An antibody aimed at this site has to satisfy several kinds of chemistry at once. The target, a LytR/AlgR family response regulator transcription factor from Arcicella, presents a strand running from glutamine through tyrosine and leucine to serine, with nonpolar side chains to cover and a backbone that needs hydrogen-bond partners. The surrounding loops add a charged lysine and an isoleucine-asparagine-tyrosine stretch. All the structures and binding outcomes here come from computation, and none has been measured.

Target sequence: MKNQKDSEREIVNVGVDKIEVSDIVMLQATINYTIIYMNNGKQYLSAKTIKSYETLCKKESFLRIHRSYIINSEYLTDYSFVNSYVILSNTMKASISRRCRNQFKMYYVQRKKRMATQK

Starting Fv: VH: QVQLVQSGAEVKETGESLNISCKVSGNSLTSYWISWVRQMPGNGLEWMGRIDPDDSDTNYRPSFQGHVTISADKSTSTAYLQWRSLKASDTAMYYCARQPGGDIIPIDQALSFDIWGQGTMVTVSS VL: EIVMTQSPLTLPVTPGAPASISCRSSQSIPEIGGYIFVDWYLQKPGQSPQLLIYLVSKRYSGVPDRFSGSGSGTDFTLKISRVEAEDVGVYYCMQGYSGFDFGQGTRLEIK

This is the structural model for those sequences.
């Protein structure tokens, strides 16, 4: 119930659209832009750098895993420890930087424990 | 309706300082970037750099880094292009242009220079 | 920095005839989210530039449908199906993928 209230308060107006932060699958940096991928397949563009979105990582589910990626682990579908990447529900692959590998592995173990106890 | 209104034409000598302005008028409920674009006499358009007036995040074309300063005053919705020491080669028309940005926008909409100021002619004599 | 090279540099056109302007980039402009950030601008005599086409082929608000854009990779084209007197000016392509780089311009003239 707490996450429901936070989700409802984190709506961002985007032209004629409203987006909920909890519906974001991942963010990807490009040279000029940051791309925001939604769980419904829509994509949004920001002229701000991906660094400006690191405040999303105050939420436990959002992780900066690479200079080019912030992911929402609620949409995580696969993790390759050997090859250092994750796959999200939109089928996209996001690499895990060398500096983030061990920390992400520890996070993934704890996430699996949390999801097991929530069933 | 958003408009960009630039300061008037300038006639200067080499070595003088200069500050030209671009005021955003009208109600902008979304964040934007203001770019400066140079057009030298008889030549095409050249992007110089841009600023987000909300947080002063600034990007420069490398060839202009250190040559000019781009700044903004959020309270007056005004962006500035500044020279500490003008050169004769700074003689040009200078445009400001708005890019919808800072805010999140659907990827299939314009993030291009959709609104332009009227231009400021700067003439620098040696 | 990406060099945008336009051809022709001057384009004299009979009123009512079609026109085609080419823009070639020094490197391939990649797709980002399925879109390519290449624009076209028109600067009419004595005026500021104005946006015509964005994302290669999308017409900006108020732009007549006689204007169309196409292209990918390194080759981009602006077409005017039937040139009118009000179309006189200098046309610029621009890439918005890495910084912002304009072509050198194509001057459209009525002959």
């Amino acid at each position: 119930m707490k996450n429901q209230k936070d989700s409802e308060r984190e709506i961002v107006n985007v032209g004629v659209d409203k987006i909920e932060v909890s519906d974001i699958v991942m963010l990807q940096a490009t040279i000029n832009y940051t791309i925001i991928y939604m769980n419904n397949g829509k994509q949004y563009l920001s002229a701000k750098t991906i660094k400006s979105y690191e405040t999303l990582c105050k939420k436990e589910s959002f992780l900066r895993i690479h200079r080019s990626y912030i992911i929402n682990s609620e949409y995580l579908t696969d993790y390759s420890f050997v090859n250092s990447y994750v796959i999200l529900s939109n089928t996209m692959k996001a690499s895990i930087s060398r500096r983030c590998r061990n920390q992400f592995k520890m996070y993934y173990v704890q996430r699996k424990k949390r999801m097991a106890t929530q069933k | 309706q958003v408009q960009l209104v630039q300061s008037g034409a300038e006639v200067k000598e080499t070595g003088e300082s200069l500050n030209i302005s671009c005021k955003v008028s009208g109600n902008s409920l979304t964040s934007y970037w203001i770019s400066w674009v140079r057009q030298m006499p008889g030549n095409g358009l050249e992007w110089m750099g841009r600023i987000d007036p909300d947080d002063s995040d600034t990007n420069y074309r490398p060839s202009f880094q250190g040559h000019v300063t781009i700044s903004a005053d959020k309270s007056t919705s005004t962006a500035y292009l500044q020279w500490r020491s003008l050169k004769a080669s700074d003689t040009a028309m200078y445009y400001c242009a708005r890019q919808p940005g800072g805010d999140i926008i659907p990827i299939d909409q314009a993030l291009s220079f959709d609104i332009w100021g009227q231009g400021t002619m700067v003439t620098v004599s040696s | 920095e990406i060099v945008m090279t336009q051809s022709p540099l001057t384009l004299p056109v009979t009123p009512g005839a079609p026109a085609s302007i080419s823009c070639r980039s020094s490197q391939s402009i990649p797709e980002i989210g399925g879109y390519i950030f290449v624009d076209w601008y028109l600067q009419k005599p004595g005026q500021s530039p104005q946006l015509l086409i964005y994302l290669v082929s999308k017409r900006y608000s108020g732009v007549p449908d006689r204007f169309s854009g196409s292209g990918s990779g390194t080759d981009f084209t602006l077409k005017i199906s039937r040139v009118e007197a009000e179309d006189v000016g200098v046309y610029y392509c621009m890439q918005g993928y890495s910084g912002f780089d304009f072509g050198q311009g194509t001057r459209l003239e009525i002959k």

Numbering is sequential along each chain. Antibody residues carry VH or VL, and unprefixed residues belong to the target.

In the starting model, CDR-H3 follows the strand, with VH Ile105 and VH Ile107 making main-chain hydrogen bonds to Leu45 and Gln43. VH Asp52 and VH Asp55 form salt bridges with Lys48, VL Phe37 covers Tyr33 and Leu45, and the CDR-L3 backbone holds Asn32. Each variant is built on the baseline, the best design up to that point.

With proline in place of VH Gly102 and threonine in place of VH Ile105, the prediction flags a possible large loss of affinity. The glycine only grazes Ser46, Ala47 and Lys48, while the isoleucine pairs its backbone with Leu45. The variant cannot be placed reliably, so its contacts are unknown. Proline may restrict the bend of CDR-H3, or threonine may be too polar beside Leu45.

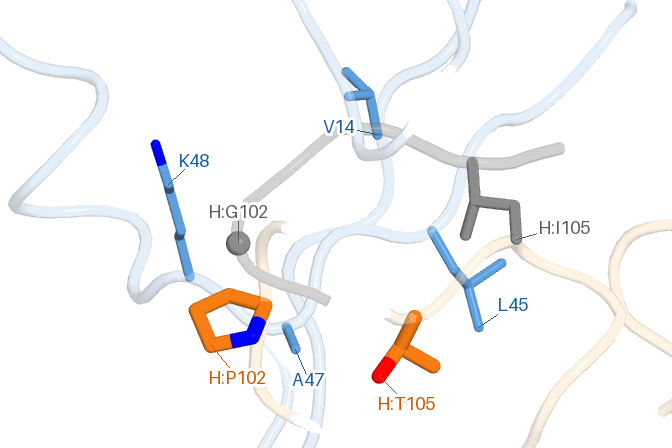
Proline in place of VH Gly102 and threonine in place of VH Ile105, with old side chains gray, new ones orange, and target Val14, Leu45, Ala47 and Lys48 blue. In every panel, a dashed line is a polar contact in that particular model; the description keeps to bonds found in a majority of the models.

Asparagine in place of VL Gly33, together with glutamate in place of VL Phe100, is computationally classed as strongly affinity-reducing. The glycine lightly contacts Ile35 and Gln43, and the phenylalanine brushes Asn32 and Tyr33. No dependable complex emerges, but putting a charge where an aromatic ring sits could disturb CDR-L3, and asparagine could crowd CDR-L1.

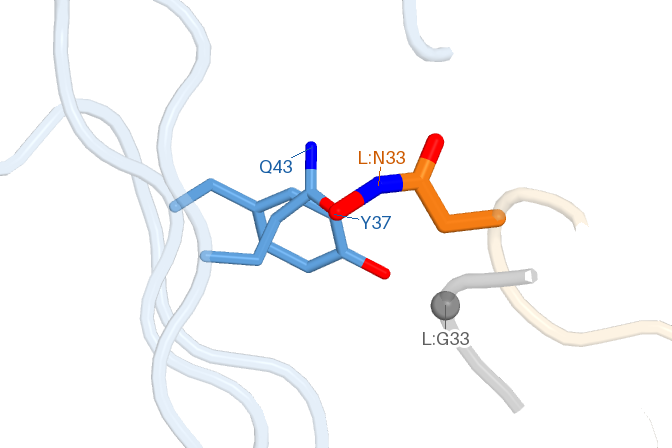
Asparagine in place of VL Gly33, shown with target Tyr37 and Gln43.

The variant with glutamate in place of VH Asp52 and phenylalanine in place of VH Pro106 is predicted to bind worse than the baseline. The aspartate pairs with Lys48, and the proline rests on Tyr44. Glutamate keeps the charge but lengthens its reach, while phenylalanine adds bulk and frees the backbone. Without a trustworthy pose, either remains a possible cause.

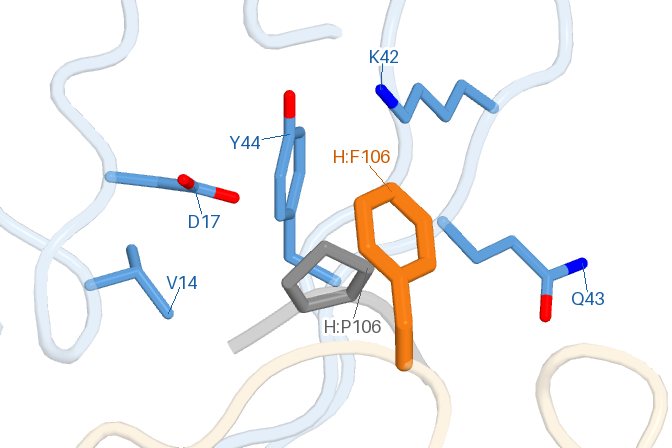
Phenylalanine in place of VH Pro106, shown with target Val14, Gln43 and Tyr44.

Proline in place of VH Ile107 and leucine in place of VL Phe100 are flagged by the model for a possible affinity loss. The isoleucine lies against Gln43 and Leu45 and hydrogen-bonds to the Gln43 backbone. Proline has no amide hydrogen and could break that pairing, while leucine removes the ring near Asn32 and Tyr33. Both ideas are inferences, since the new binding geometry is uncertain.

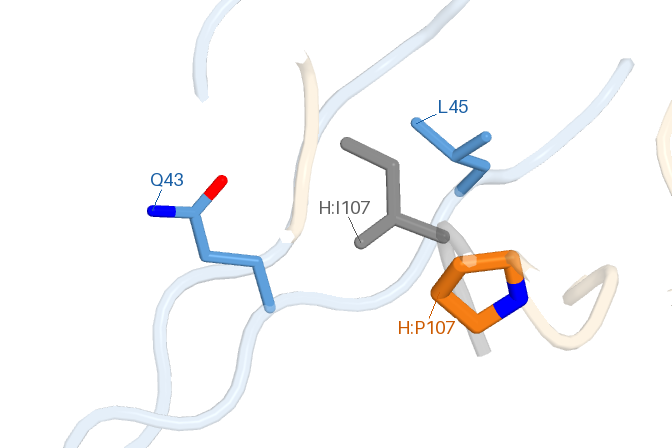
Proline in place of VH Ile107, shown with target Gln43 and Leu45.

For valine in place of VH Ile105 and aspartate in place of VL Tyr97, the predicted class is affinity-neutral, and the baseline stays. Valine keeps the main-chain bond to Leu45 and also packs against it. Aspartate gives up the tyrosine's packing on Ile31 and its backbone bond to Asn32. Elsewhere, VH Leu111 leaves Tyr33 and Leu45, while VH Gln99 bonds to the former and VH Ala110 meets the latter. The gains and losses plausibly cancel.

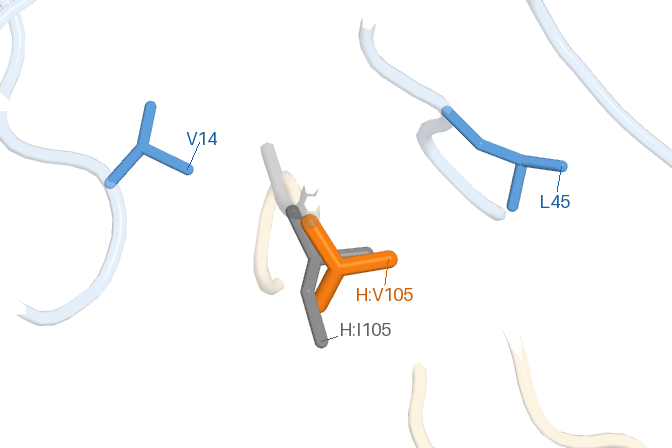
Valine in place of VH Ile105, shown with target Val14 and Leu45.

The variant with valine in place of VH Pro106 and leucine in place of VL Phe37 is expected to bind about equally, and is not kept. Leucine still covers Tyr33 and Leu45, so that contact seems not to require a ring. Valine loses the proline's hold on Tyr44 and only skims Val16. The antibody shifts, losing the VH Ile105 bond to Leu45 but gaining hydrogen bonds from VH Trp33 to the Ala47 backbone and from VH Asp57 to Thr49, which may compensate.

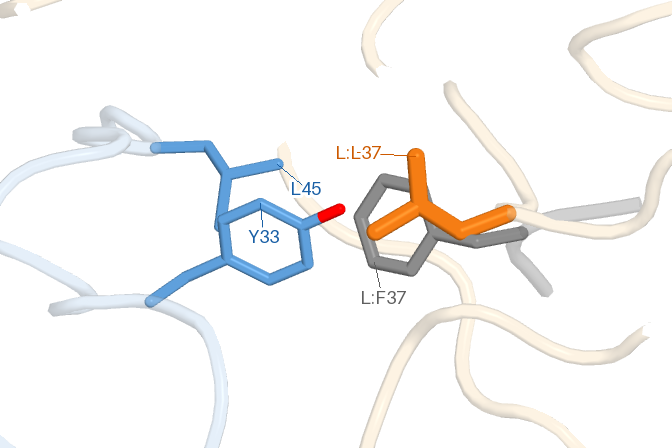
Leucine in place of VL Phe37, shown with target Tyr33 and Leu45.

With leucine in place of VH Ile105 and serine in place of VL Gly96, the prediction flags a possible affinity gain. Leucine preserves the main-chain pairing with Leu45. Serine keeps the glycine's backbone bond to Asn32 and extends its bonding to Tyr33, and VH Asp57 now forms a salt bridge with Lys48. The richer polar network may explain the gain, though neither mutation is tested alone. Both enter the baseline.

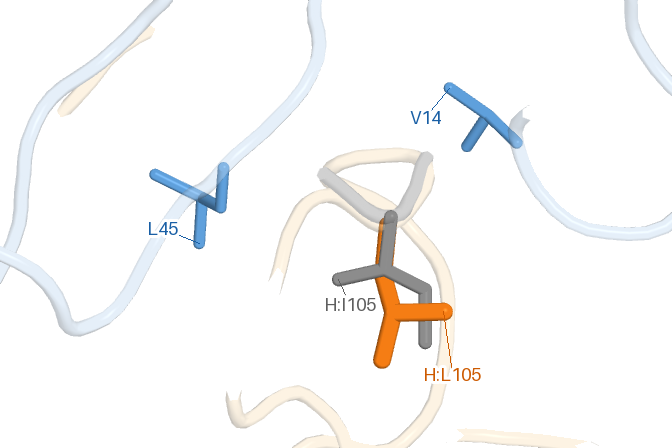
Leucine in place of VH Ile105, shown with target Val14 and Leu45.

Methionine in place of VH Gly102, with phenylalanine in place of VL Tyr97, is classed by the model as strongly affinity-reducing. In the baseline, the glycine just reaches Lys48 and the tyrosine lies on Ile31. The variant has no reliable pose. Since phenylalanine removes only a hydroxyl and aspartate is tolerated there in another pairing, I suspect the long side chain at the glycine position.

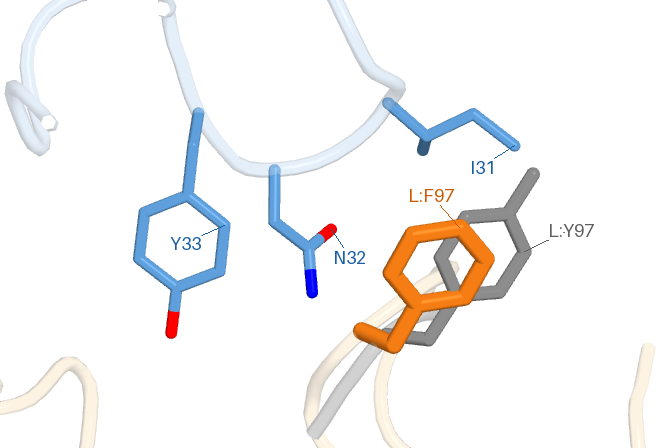
Phenylalanine in place of VL Tyr97, shown with target Ile31, Asn32 and Tyr33.

The variant with threonine in place of VH Gly101 and leucine in place of VL Phe100 is predicted to bind far worse. The original residues make only glancing contacts, the glycine with Ala47 and the phenylalanine with Asn32 and Tyr33, and the new ones cannot be located with confidence. Contacts therefore explain little, although a β-branched residue may not fit the glycine's backbone conformation.

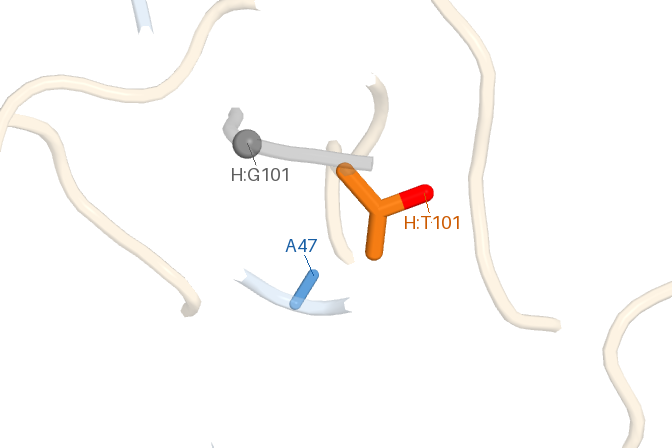
Threonine in place of VH Gly101, shown with target Ala47.

Glutamate in place of VH Asp57 and tryptophan in place of VL Phe100 are flagged by the model for a possible affinity gain. The longer acid retains the salt bridge with Lys48. The indole packs against Asn32, which the phenyl ring hardly reaches. A broad aromatic face suits a flat amide, so this is an attractive explanation, but the glutamate may contribute too. Both are carried forward.

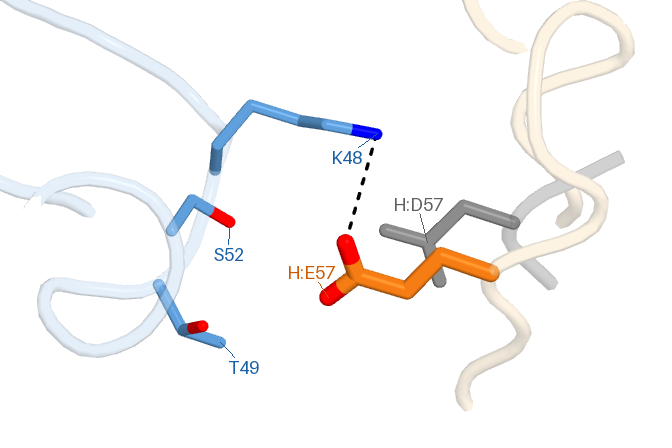
Glutamate in place of VH Asp57, shown with target Lys48, Thr49 and Ser52.

For phenylalanine in place of VH Ile104 and tyrosine in place of VL Gly99, the computed class is affinity-neutral, leaving the baseline unchanged. The isoleucine sits among Val14, Ile36, Tyr44 and Tyr53; phenylalanine keeps Ile36 and exchanges the others for Ile19 and Ile24. Tyrosine adds packing on Ile31 and preserves the backbone bond to Asn32. Hydrogen bonds appear at Ala47 and Thr49, but VH Glu57 loses its salt bridge and VH Pro106 leaves Tyr44. It looks like an even trade.

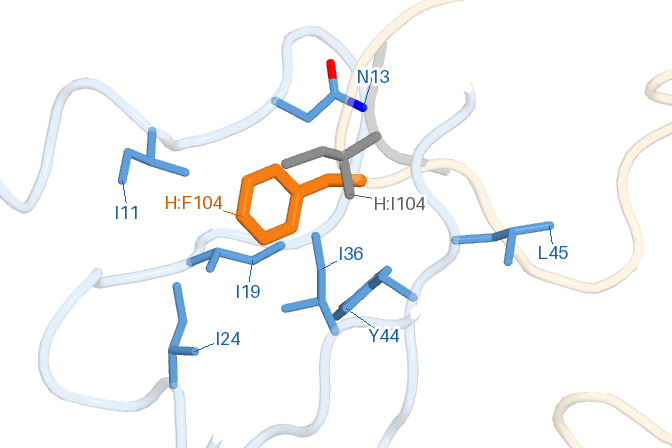
Phenylalanine in place of VH Ile104, shown with target Ile19, Ile24, Ile36 and Tyr44.

The variant with alanine in place of VH Ile104 and phenylalanine in place of VH Ala110 is expected to bind better, and becomes the baseline. The new alanine surrenders the isoleucine's hydrophobic contacts but pairs its backbone with Asn13 and Gly15, perhaps because a small side chain allows a closer approach. VH Ala110 has no consistent contact, whereas its replacement spreads over Tyr33, Leu45, Ser46 and Ala47. Together these apparently outweigh the packing lost by VH Trp33 on Lys48, VH Ile107 on Leu45 and VH Leu111 on Tyr33.

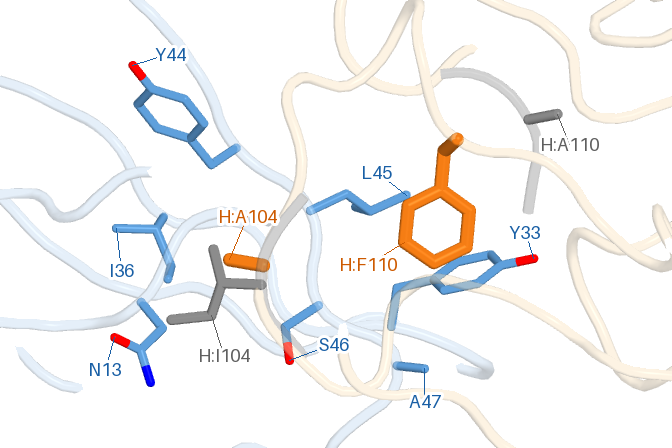
Alanine in place of VH Ile104 and phenylalanine in place of VH Ala110, shown with target Asn13, Tyr33, Ile36 and Tyr44 through Ala47.

With glycine in place of VH Leu105 and aspartate in place of VL Gly33, the prediction flags a possible large loss of affinity. The main-chain bond to Leu45 survives, and aspartate presses on Gln43, which the original glycine only grazes. The losses lie elsewhere: VH Arg50 no longer bonds to the Ala47 backbone, VH Phe110 leaves Ser46, and VL Ile32 leaves Tyr33. Glycine may loosen CDR-H3, or aspartate may displace CDR-L1.

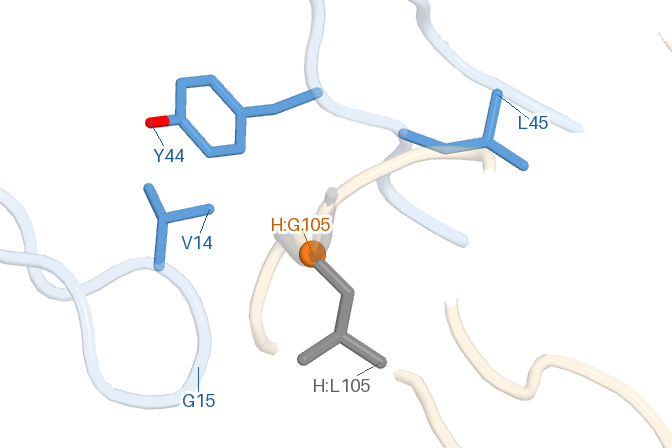
Glycine in place of VH Leu105, shown with target Val14, Gly15, Tyr44 and Leu45.

Leucine in place of VH Ile107, with tyrosine in place of VL Ser98, is computationally classed as strongly affinity-reducing. The positions keep their respective partners, Gln43 and Ile31, and VL Ile32 moves from Tyr33 to Leu45. These small changes do not account for so large a drop.

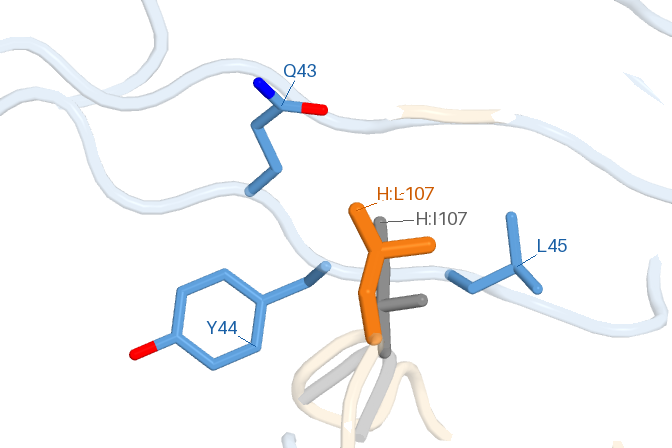
Leucine in place of VH Ile107, shown with target Gln43, Tyr44 and Leu45.

The best design overall carries VH Glu57, VH Ala104, VH Leu105, VH Phe110, VL Ser96 and VL Trp100. It is predicted to bind far better than the starting Fv, with moderate confidence in the modelled interface.

Final Fv: VH: QVQLVQSGAEVKETGESLNISCKVSGNSLTSYWISWVRQMPGNGLEWMGRIDPDDSETNYRPSFQGHVTISADKSTSTAYLQWRSLKASDTAMYYCARQPGGDALPIDQFLSFDIWGQGTMVTVSS VL: EIVMTQSPLTLPVTPGAPASISCRSSQSIPEIGGYIFVDWYLQKPGQSPQLLIYLVSKRYSGVPDRFSGSGSGTDFTLKISRVEAEDVGVYYCMQSYSGWDFGQGTRLEIK

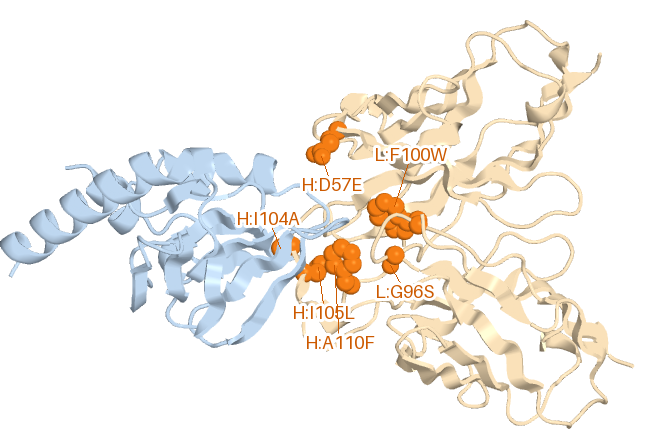
The whole final complex, with the target pale blue, the antibody pale orange, and side chains that differ from the start as orange spheres.

Because the mutations all come in pairs, preferences at single positions remain inferences. The predictions favor a CDR-H3 that engages the target through its backbone, with VH Gly101 bonding to Ala47, a small VH Ala104 to Asn13 and Gly15, and an aliphatic residue at VH 105 to Leu45. They favor nonpolar cover for Tyr33 and Leu45, from an aromatic ring at VH 110 and phenylalanine or leucine at VL 37. Lys48 is met by the acids VH Asp52 and VH Asp55. Asn32 is best served by the CDR-L3 backbone and a large aromatic at VL 100, with VL Ser96 also bonding to Tyr33.

The changes to avoid are those found only in variants predicted to bind worse, chiefly replacing VH Gly101, VH Gly102, VH Ile107 or VL Gly33, putting glycine or threonine at VH 105, and putting leucine or glutamate at VL 100. Several of these positions scarcely contact the target before mutation, so a light contact is no assurance that a residue is free to change.